The target was ATP synthase F1 subunit epsilon.

Target sequence: MLVNIINLEKIIYSDETDEAVLPGREGQLTILPHHAPLITLLKKGKIKLRKKGEERLFEIDEGILEVNPKEVNILVTLPANAAH

Starting nanobody, numbered sequentially along the chain: EVQLVESGGRLVRTGGSLRLSCAASGFTFSTRLMGWFRQAPGKEREVVAAINSSGSLTWHADFVKGRFTISRDNAKNTVYLQMNSLKPEDTAVYYCAASSTFYFTSPEYIEYWGQGTQVTVSS

This is the structural model for those sequences.
């Protein structure tokens, strides 16, 4: 599934991904290919993306998760100290 | 109890602009995903735009990108939809919605709906 992480209008990640684990407001969310279309809130925490056994982590402050048939879009704000 | 009250819908010409408002009461507005849906005659209700609880992040459907802008004022418990460059295809009843999640294919799971406001765009 194509996963995009977008900070304001800038794409900070875009790749085919096997699994996305996200900090949903009501608990941890796991998004796999063919997940039903939705929009939901993300809270402060870490996004974990897994592609063929390799993992990437993204720390976020707030977010909106949008899942559609073509892709997964993760709109985020970054923590104030995310400059590392 | 819970109320979402839309206002601002009217008849406008193609290329015109409108601003819709939705006043909310009876629930904790500042913790909710807010959004606008629309339903044209004979069509399914569809999501137009959504905004996170703080207002720092917005999402817009592709068919309105660059033309419509969602915003919110948590001090006034109000969500807005600025509609520019209106087209006849934008003619619909516009509904305010509040929920933790907007399910695109299952609108019956949306927590709260407004009564709707009619927008008509003439040629």
């Amino acid at each position: 599934m194509l996963v995009n992480i977008i900070n304001l209008e800038k794409i900070i990640y875009s790749d085919e991904t096997d699994e996305a684990v996200l900090p949903g407001r009501e608990g941890q969310l796991t998004i796999l290919p063919h997940h039903a279309p939705l929009i939901t809130l993300l809270k402060k925490g870490k996004i974990k993306l897994r592609k063929k056994g390799e993992e990437r982590l993204f720390e976020i402050d707030e977010g909106i998760l949008e899942v559609n048939p073509k892709e997964v879009n993760i709109l985020v704000t970054l923590p104030a100290n995310a400059a590392h | 109890e819970v109320q979402l009250v839309e206002s601002g819908g009217r008849l406008v010409r193609t290329g015109g602009s409108l601003r819709l408002s939705c006043a909310a009461s009876g629930f904790t507005f500042s913790t909710r995903l807010m959004g606008w849906f629309r339903q044209a005659p004979g069509k399914e209700r569809e999501v137009v735009a959504a905004i996170n609880s703080s207002g720092s992040l917005t999402w817009h459907a592709d068919f309105v990108k660059g033309r419509f802008t969602i915003s919110r004022d948590n001090a006034k418990n109000t969500v807005y939809l600025q509609m520019n460059s209106l087209k006849p295809e934008d003619t619909a009843v516009y509904y305010c919605a509040a929920s933790s999640t907007f399910y695109f294919t299952s609108p019956e799971y949306i927590e709260y709906w407004g009564q709707g406001t009619q927008v008509t765009v003439s040629s």

Nothing here was measured: the structures and binding effects are all computational predictions.

## T31E+S100T

Scoring T31E+S100T suggested better binding than the starting nanobody. In the binder's CDR1, T31 had made a backbone hydrogen bond to target R25, whereas glutamate formed a salt bridge with that arginine. In CDR3, T100 kept the backbone hydrogen bond to target T40 and traded serine's hydrogen bond to E26 for packing against R25 and E26. Either replacement could have helped, and this variant became the current lead.

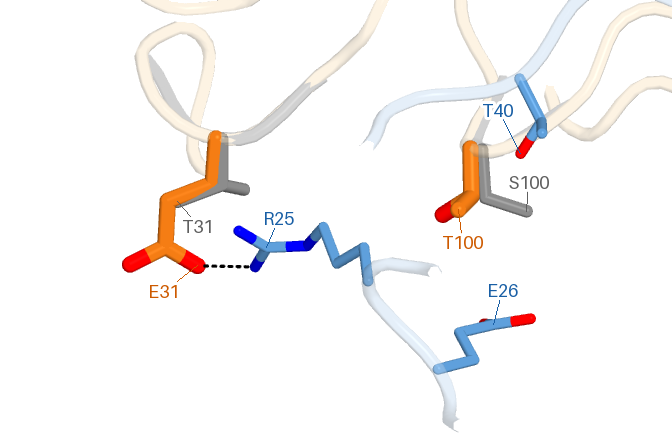
T31E+S100T beside target R25, E26 and T40, with old side chains gray, new ones orange and target residues blue. Only one of the repeated predictions is pictured each time, with dashes for its possible hydrogen bonds; the discussion ignores those that don't recur across predictions.

## F102V

The predicted affinity of F102V came out far behind the current lead. Binder F102, in CDR3, had shared a main-chain hydrogen bond with target I39, and with valine the nanobody could not be placed reliably. Valine offers the same backbone groups, so the aromatic ring may have been holding the loop in position.

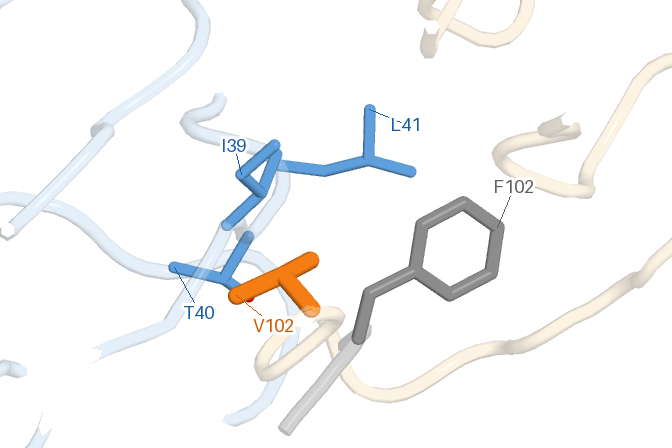
F102V laid onto the lead's pose, near target I39, T40 and L41.

## T105D

With T105D, the modelled binder was likely on par with the current lead. Threonine at this CDR3 position had made no consistent contact, while aspartate rested against target P37. That extra contact brought no evident gain, and the lead stayed.

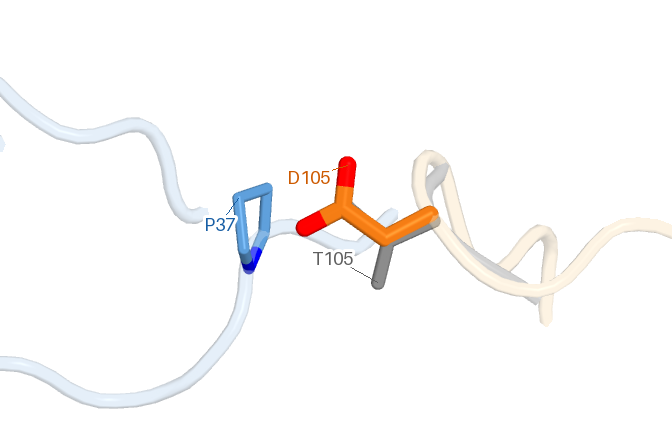
T105D beside target P37.

## I51T+S54Y

Scoring I51T+S54Y, both in CDR2, suggested much poorer binding. Binder position 51 only grazed target I64 before and after. S54 had hydrogen-bonded to target E62, which tyrosine hardly reached, perhaps because its hydroxyl sits so much farther from the backbone. The binder also lost E31's salt bridge, A50's packing on target I39 and F104's backbone bond to target P37, although its L33 gained contact with target T40.

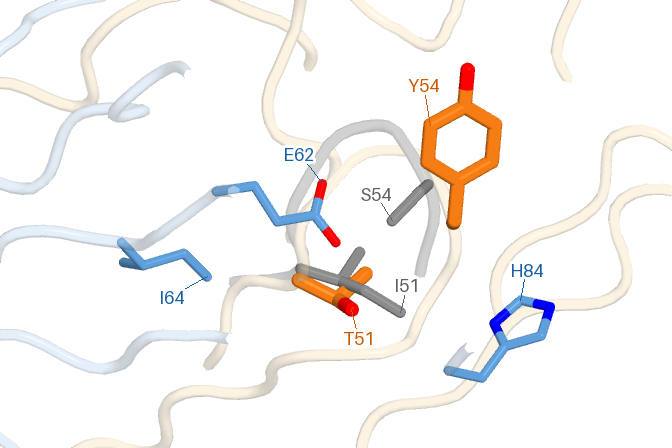
I51T+S54Y with target E62, I64 and H84.

## S53T+T105D

Set against the current lead, S53T+T105D came out ahead in predicted affinity. In CDR2, S53 had only brushed target L41, but threonine, with its extra methyl group, packed against that leucine. Binder D105 again met target P37. Since T105D alone had made no clear difference, S53T probably supplied the gain. Both were carried forward.

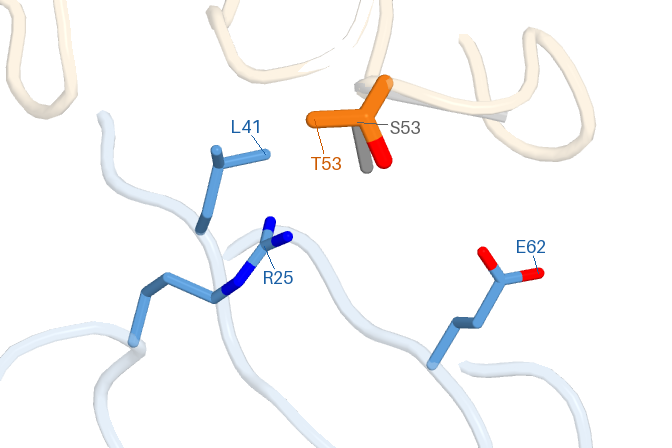
S53T among target R25, L41 and E62.

## W59Y+F102I

W59Y+F102I was predicted to bind far more loosely than the current lead. In CDR2, W59 had covered target I39, E66 and L75, and the smaller tyrosine gave up L75. Binder I102 preserved the backbone bond to target I39, but binder L33 and D105 lost their packing on target I39 and P37, respectively. Thinner hydrophobic coverage was a plausible cause, though neither replacement could be singled out.

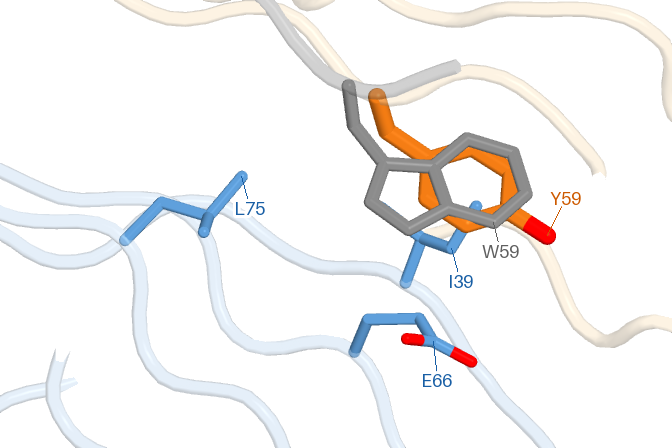
W59Y with target I39, E66 and L75.

## S56Y+F104W

The calculations for S56Y+F104W suggested poorer binding. Binder S56, in CDR2, had hydrogen-bonded to target E62, while tyrosine merely skimmed E62 and L8. In CDR3, F104 had lain across target P37, L38 and I39. Tryptophan touched P37 and N68 instead and lost the backbone bond to P37, as though too large for the site. Binder V47 gained contact with target I39, but the lead was retained.

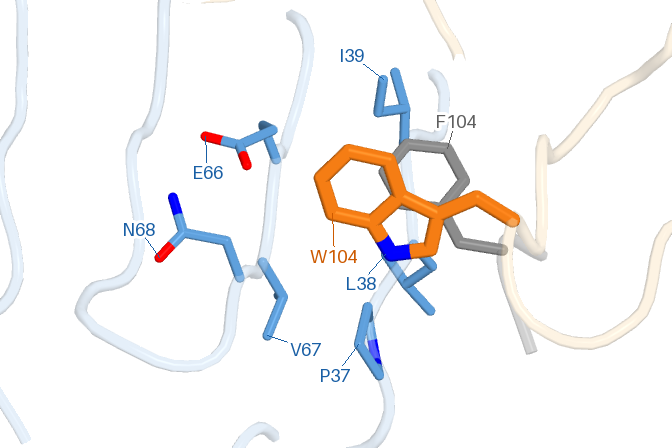
F104W near target P37, L38, I39 and N68.

## T53D+L57H

In computed affinity, T53D+L57H fell far behind the current lead. Binder D53 still packed on target L41 and added a salt bridge to R25. However, L57 in CDR2 had spanned target E62, G63, I64, L75, V76 and T77, and histidine kept only I64 and L75. Binder E111 also came near the like-charged target E26. Lost packing and repulsion may have outweighed the new charge pair.

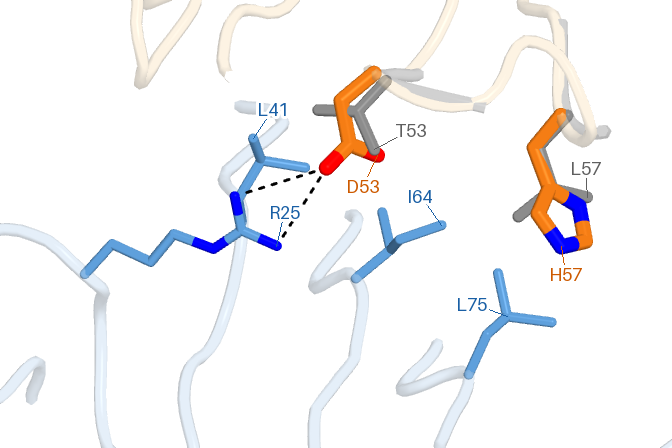
T53D+L57H with target R25, L41, I64 and L75, the old binder laid onto the new pose.

## F102D+F104G

F102D+F104G gave a binder expected to be much looser than the current lead, with no dependable bound structure. Both phenylalanines had made backbone bonds to the target, at I39 and P37. A charge and a flexible glycine probably suited this hydrophobic stretch poorly.

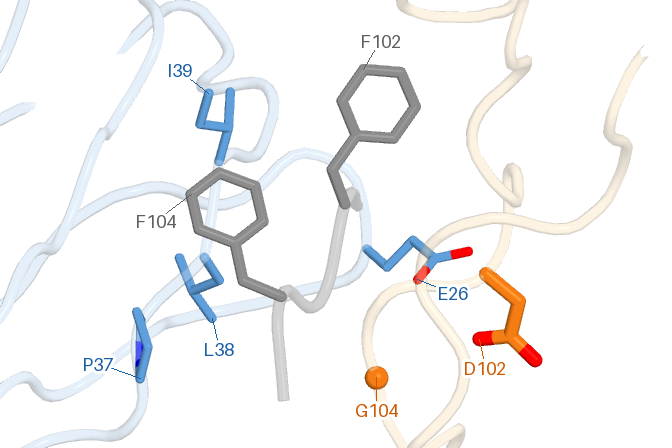
F102D+F104G laid onto the lead's pose, beside target E26, P37, L38 and I39.

## F104L

Scoring F104L suggested better binding, and it became the current lead. Leucine preserved the backbone bond to target P37 and the packing on P37, L38 and I39. Around it, binder F102 and framework residue V47 now packed on target I39, while binder Y103 left target L38. The smaller hydrophobic side chain may have let its neighbours close around I39.

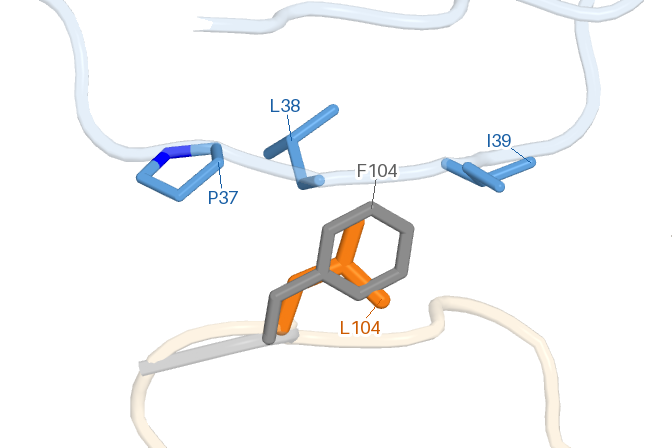
F104L against target P37, L38 and I39.

## S56R+F102Q

The predicted affinity of S56R+F102Q trailed the current lead by a wide margin. Binder S56 had bonded to target E62, and F102 had both bonded to and packed on target I39. Arginine could in principle pair with E62, but no convincing complex emerged, so there were no new contacts to interpret.

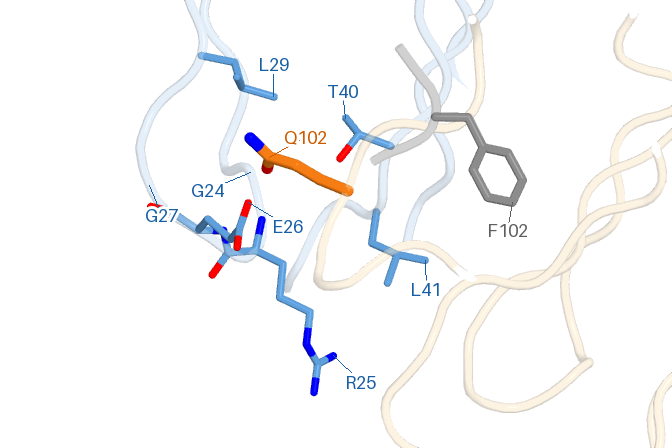
F102Q laid onto the lead's pose, near target R25, E26, T40 and L41.

## N52G+F102D

N52G+F102D was modelled as far looser than the current lead, again without a trustworthy placement. Glycine removed the CDR2 side chain that had hydrogen-bonded to target E62 and packed on I64. Aspartate put a charge where binder F102 had met target I39. Either could have been costly.

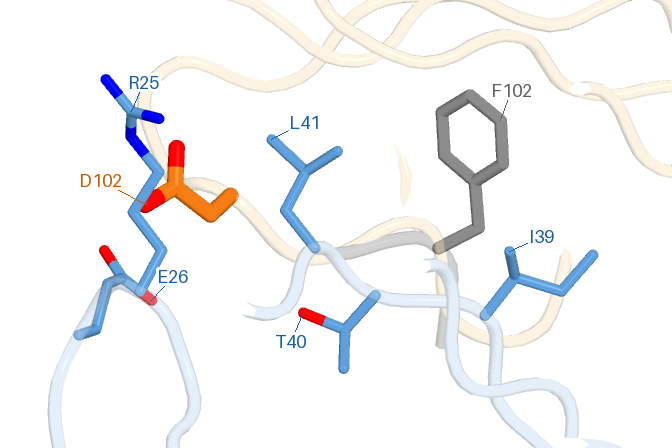
F102D laid onto the lead's pose, near target R25, E26, I39, T40 and L41.

## W59K

Evaluating W59K suggested poorer binding. Tryptophan had packed on target I39, E66 and L75 and hydrogen-bonded to E66. Lysine kept the latter two partners and formed a salt bridge with E66, but lost I39. Even with binder L57 newly touching target L8, the charge pair apparently could not replace the broad ring.

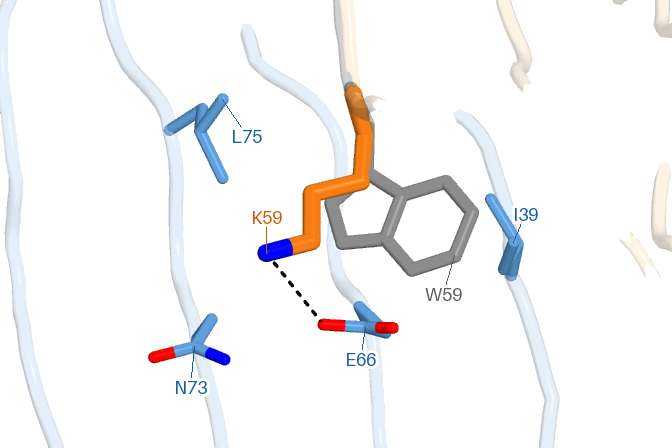
W59K with target I39, E66, N73 and L75.

## L104G+D105I

Against the current lead, the computed affinity of L104G+D105I came out far behind. Binder L104 had covered target P37 through I39, with D105 also resting on P37, and the variant had no reliable binding position. Glycine probably stripped away packing and loosened the loop, although isoleucine's share was unknown.

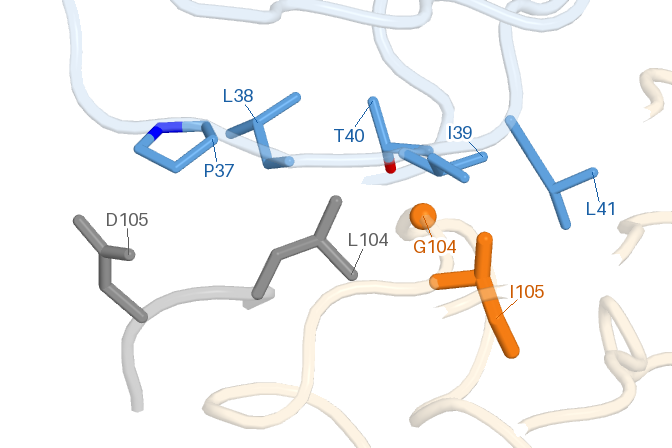
L104G+D105I laid onto the lead's pose, along target P37 through L41.

## A50G+L104F

A50G+L104F was predicted to bind much more loosely than the current lead, and its placement was uncertain. L104F alone would simply have restored the previous lead, which had a defined interface. That pointed to A50G, at least alongside phenylalanine: it removed the CDR2 methyl group that had packed on target I39.

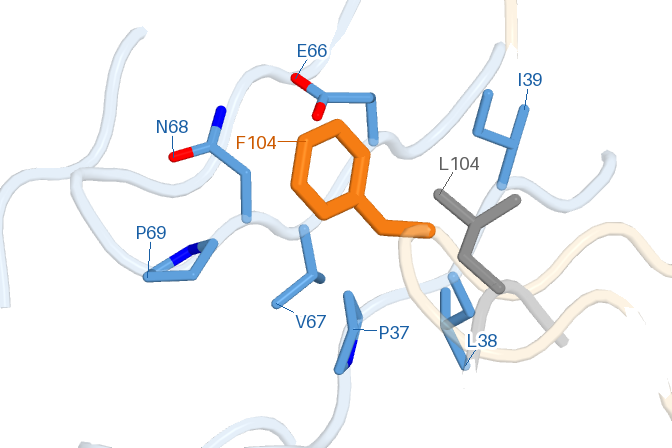
L104F laid onto the lead's pose, near target P37, L38, I39 and E66.

## L57H+T58V

Scoring L57H+T58V suggested poorer binding. Histidine hydrogen-bonded to target T77, including its backbone, but lost leucine's packing on E62 and T77. Binder position 58 stayed marginal, grazing target I64 and L75 as threonine and only L75 as valine. Binder N52 also lost its hydrogen bond to target E62, and the new polar contacts seemingly did not repay these losses.

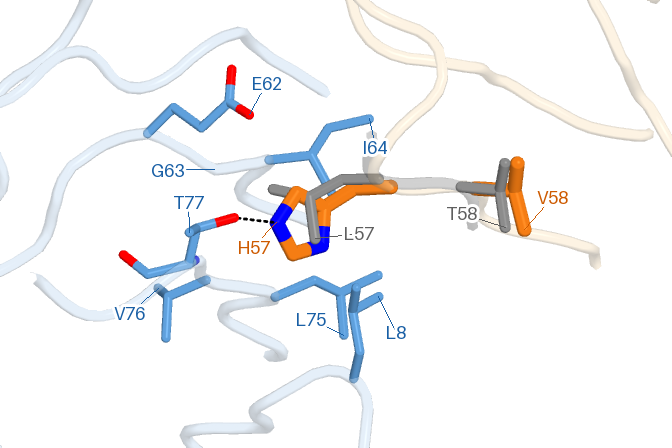
L57H+T58V with target E62, I64, L75 and T77.

## The resulting design

The best design overall was T31E+S53T+S100T+F104L+T105D, predicted to bind far better than the start, with a confidently modelled interface.

Final sequence: EVQLVESGGRLVRTGGSLRLSCAASGFTFSERLMGWFRQAPGKEREVVAAINTSGSLTWHADFVKGRFTISRDNAKNTVYLQMNSLKPEDTAVYYCAASTTFYLDSPEYIEYWGQGTQVTVSS

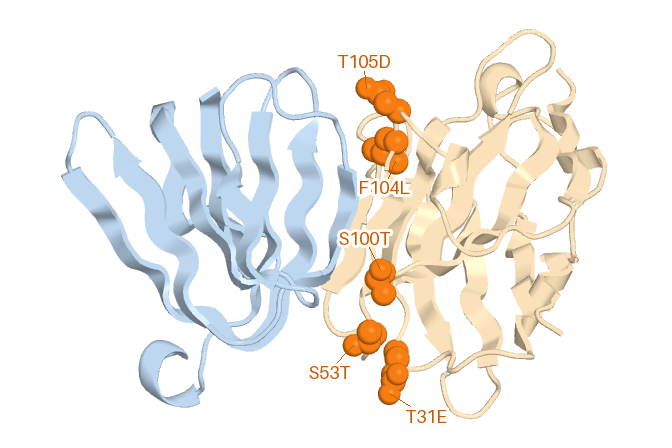
The final complex, with the target pale blue, the binder pale orange and side chains that differ from the start as orange spheres.

The predictions favored close hydrophobic packing around target P37, L38, I39 and L41. Binder L33, V47, A50, W59, F102 and L104 all converged on I39, while CDR3 made hydrogen bonds to target P37, I39 and T40. On the binder, leucine suited position 104 best, and threonine probably helped at 53. Every variant lacking F102 fared far worse, though only valine was tested alone.

Across the neighbouring target strands, the predictions favored binder L57 and W59 for broad coverage, and small polar N52, S54 and S56 for hydrogen bonds to target E62. Binder E31 and T100 were supported only as a pair, and E31's salt bridge was not among the final contacts. The predictions argued against bulky replacements around target E62, glycine at packing positions, and giving up hydrophobic contact to gain a salt bridge or hydrogen bond.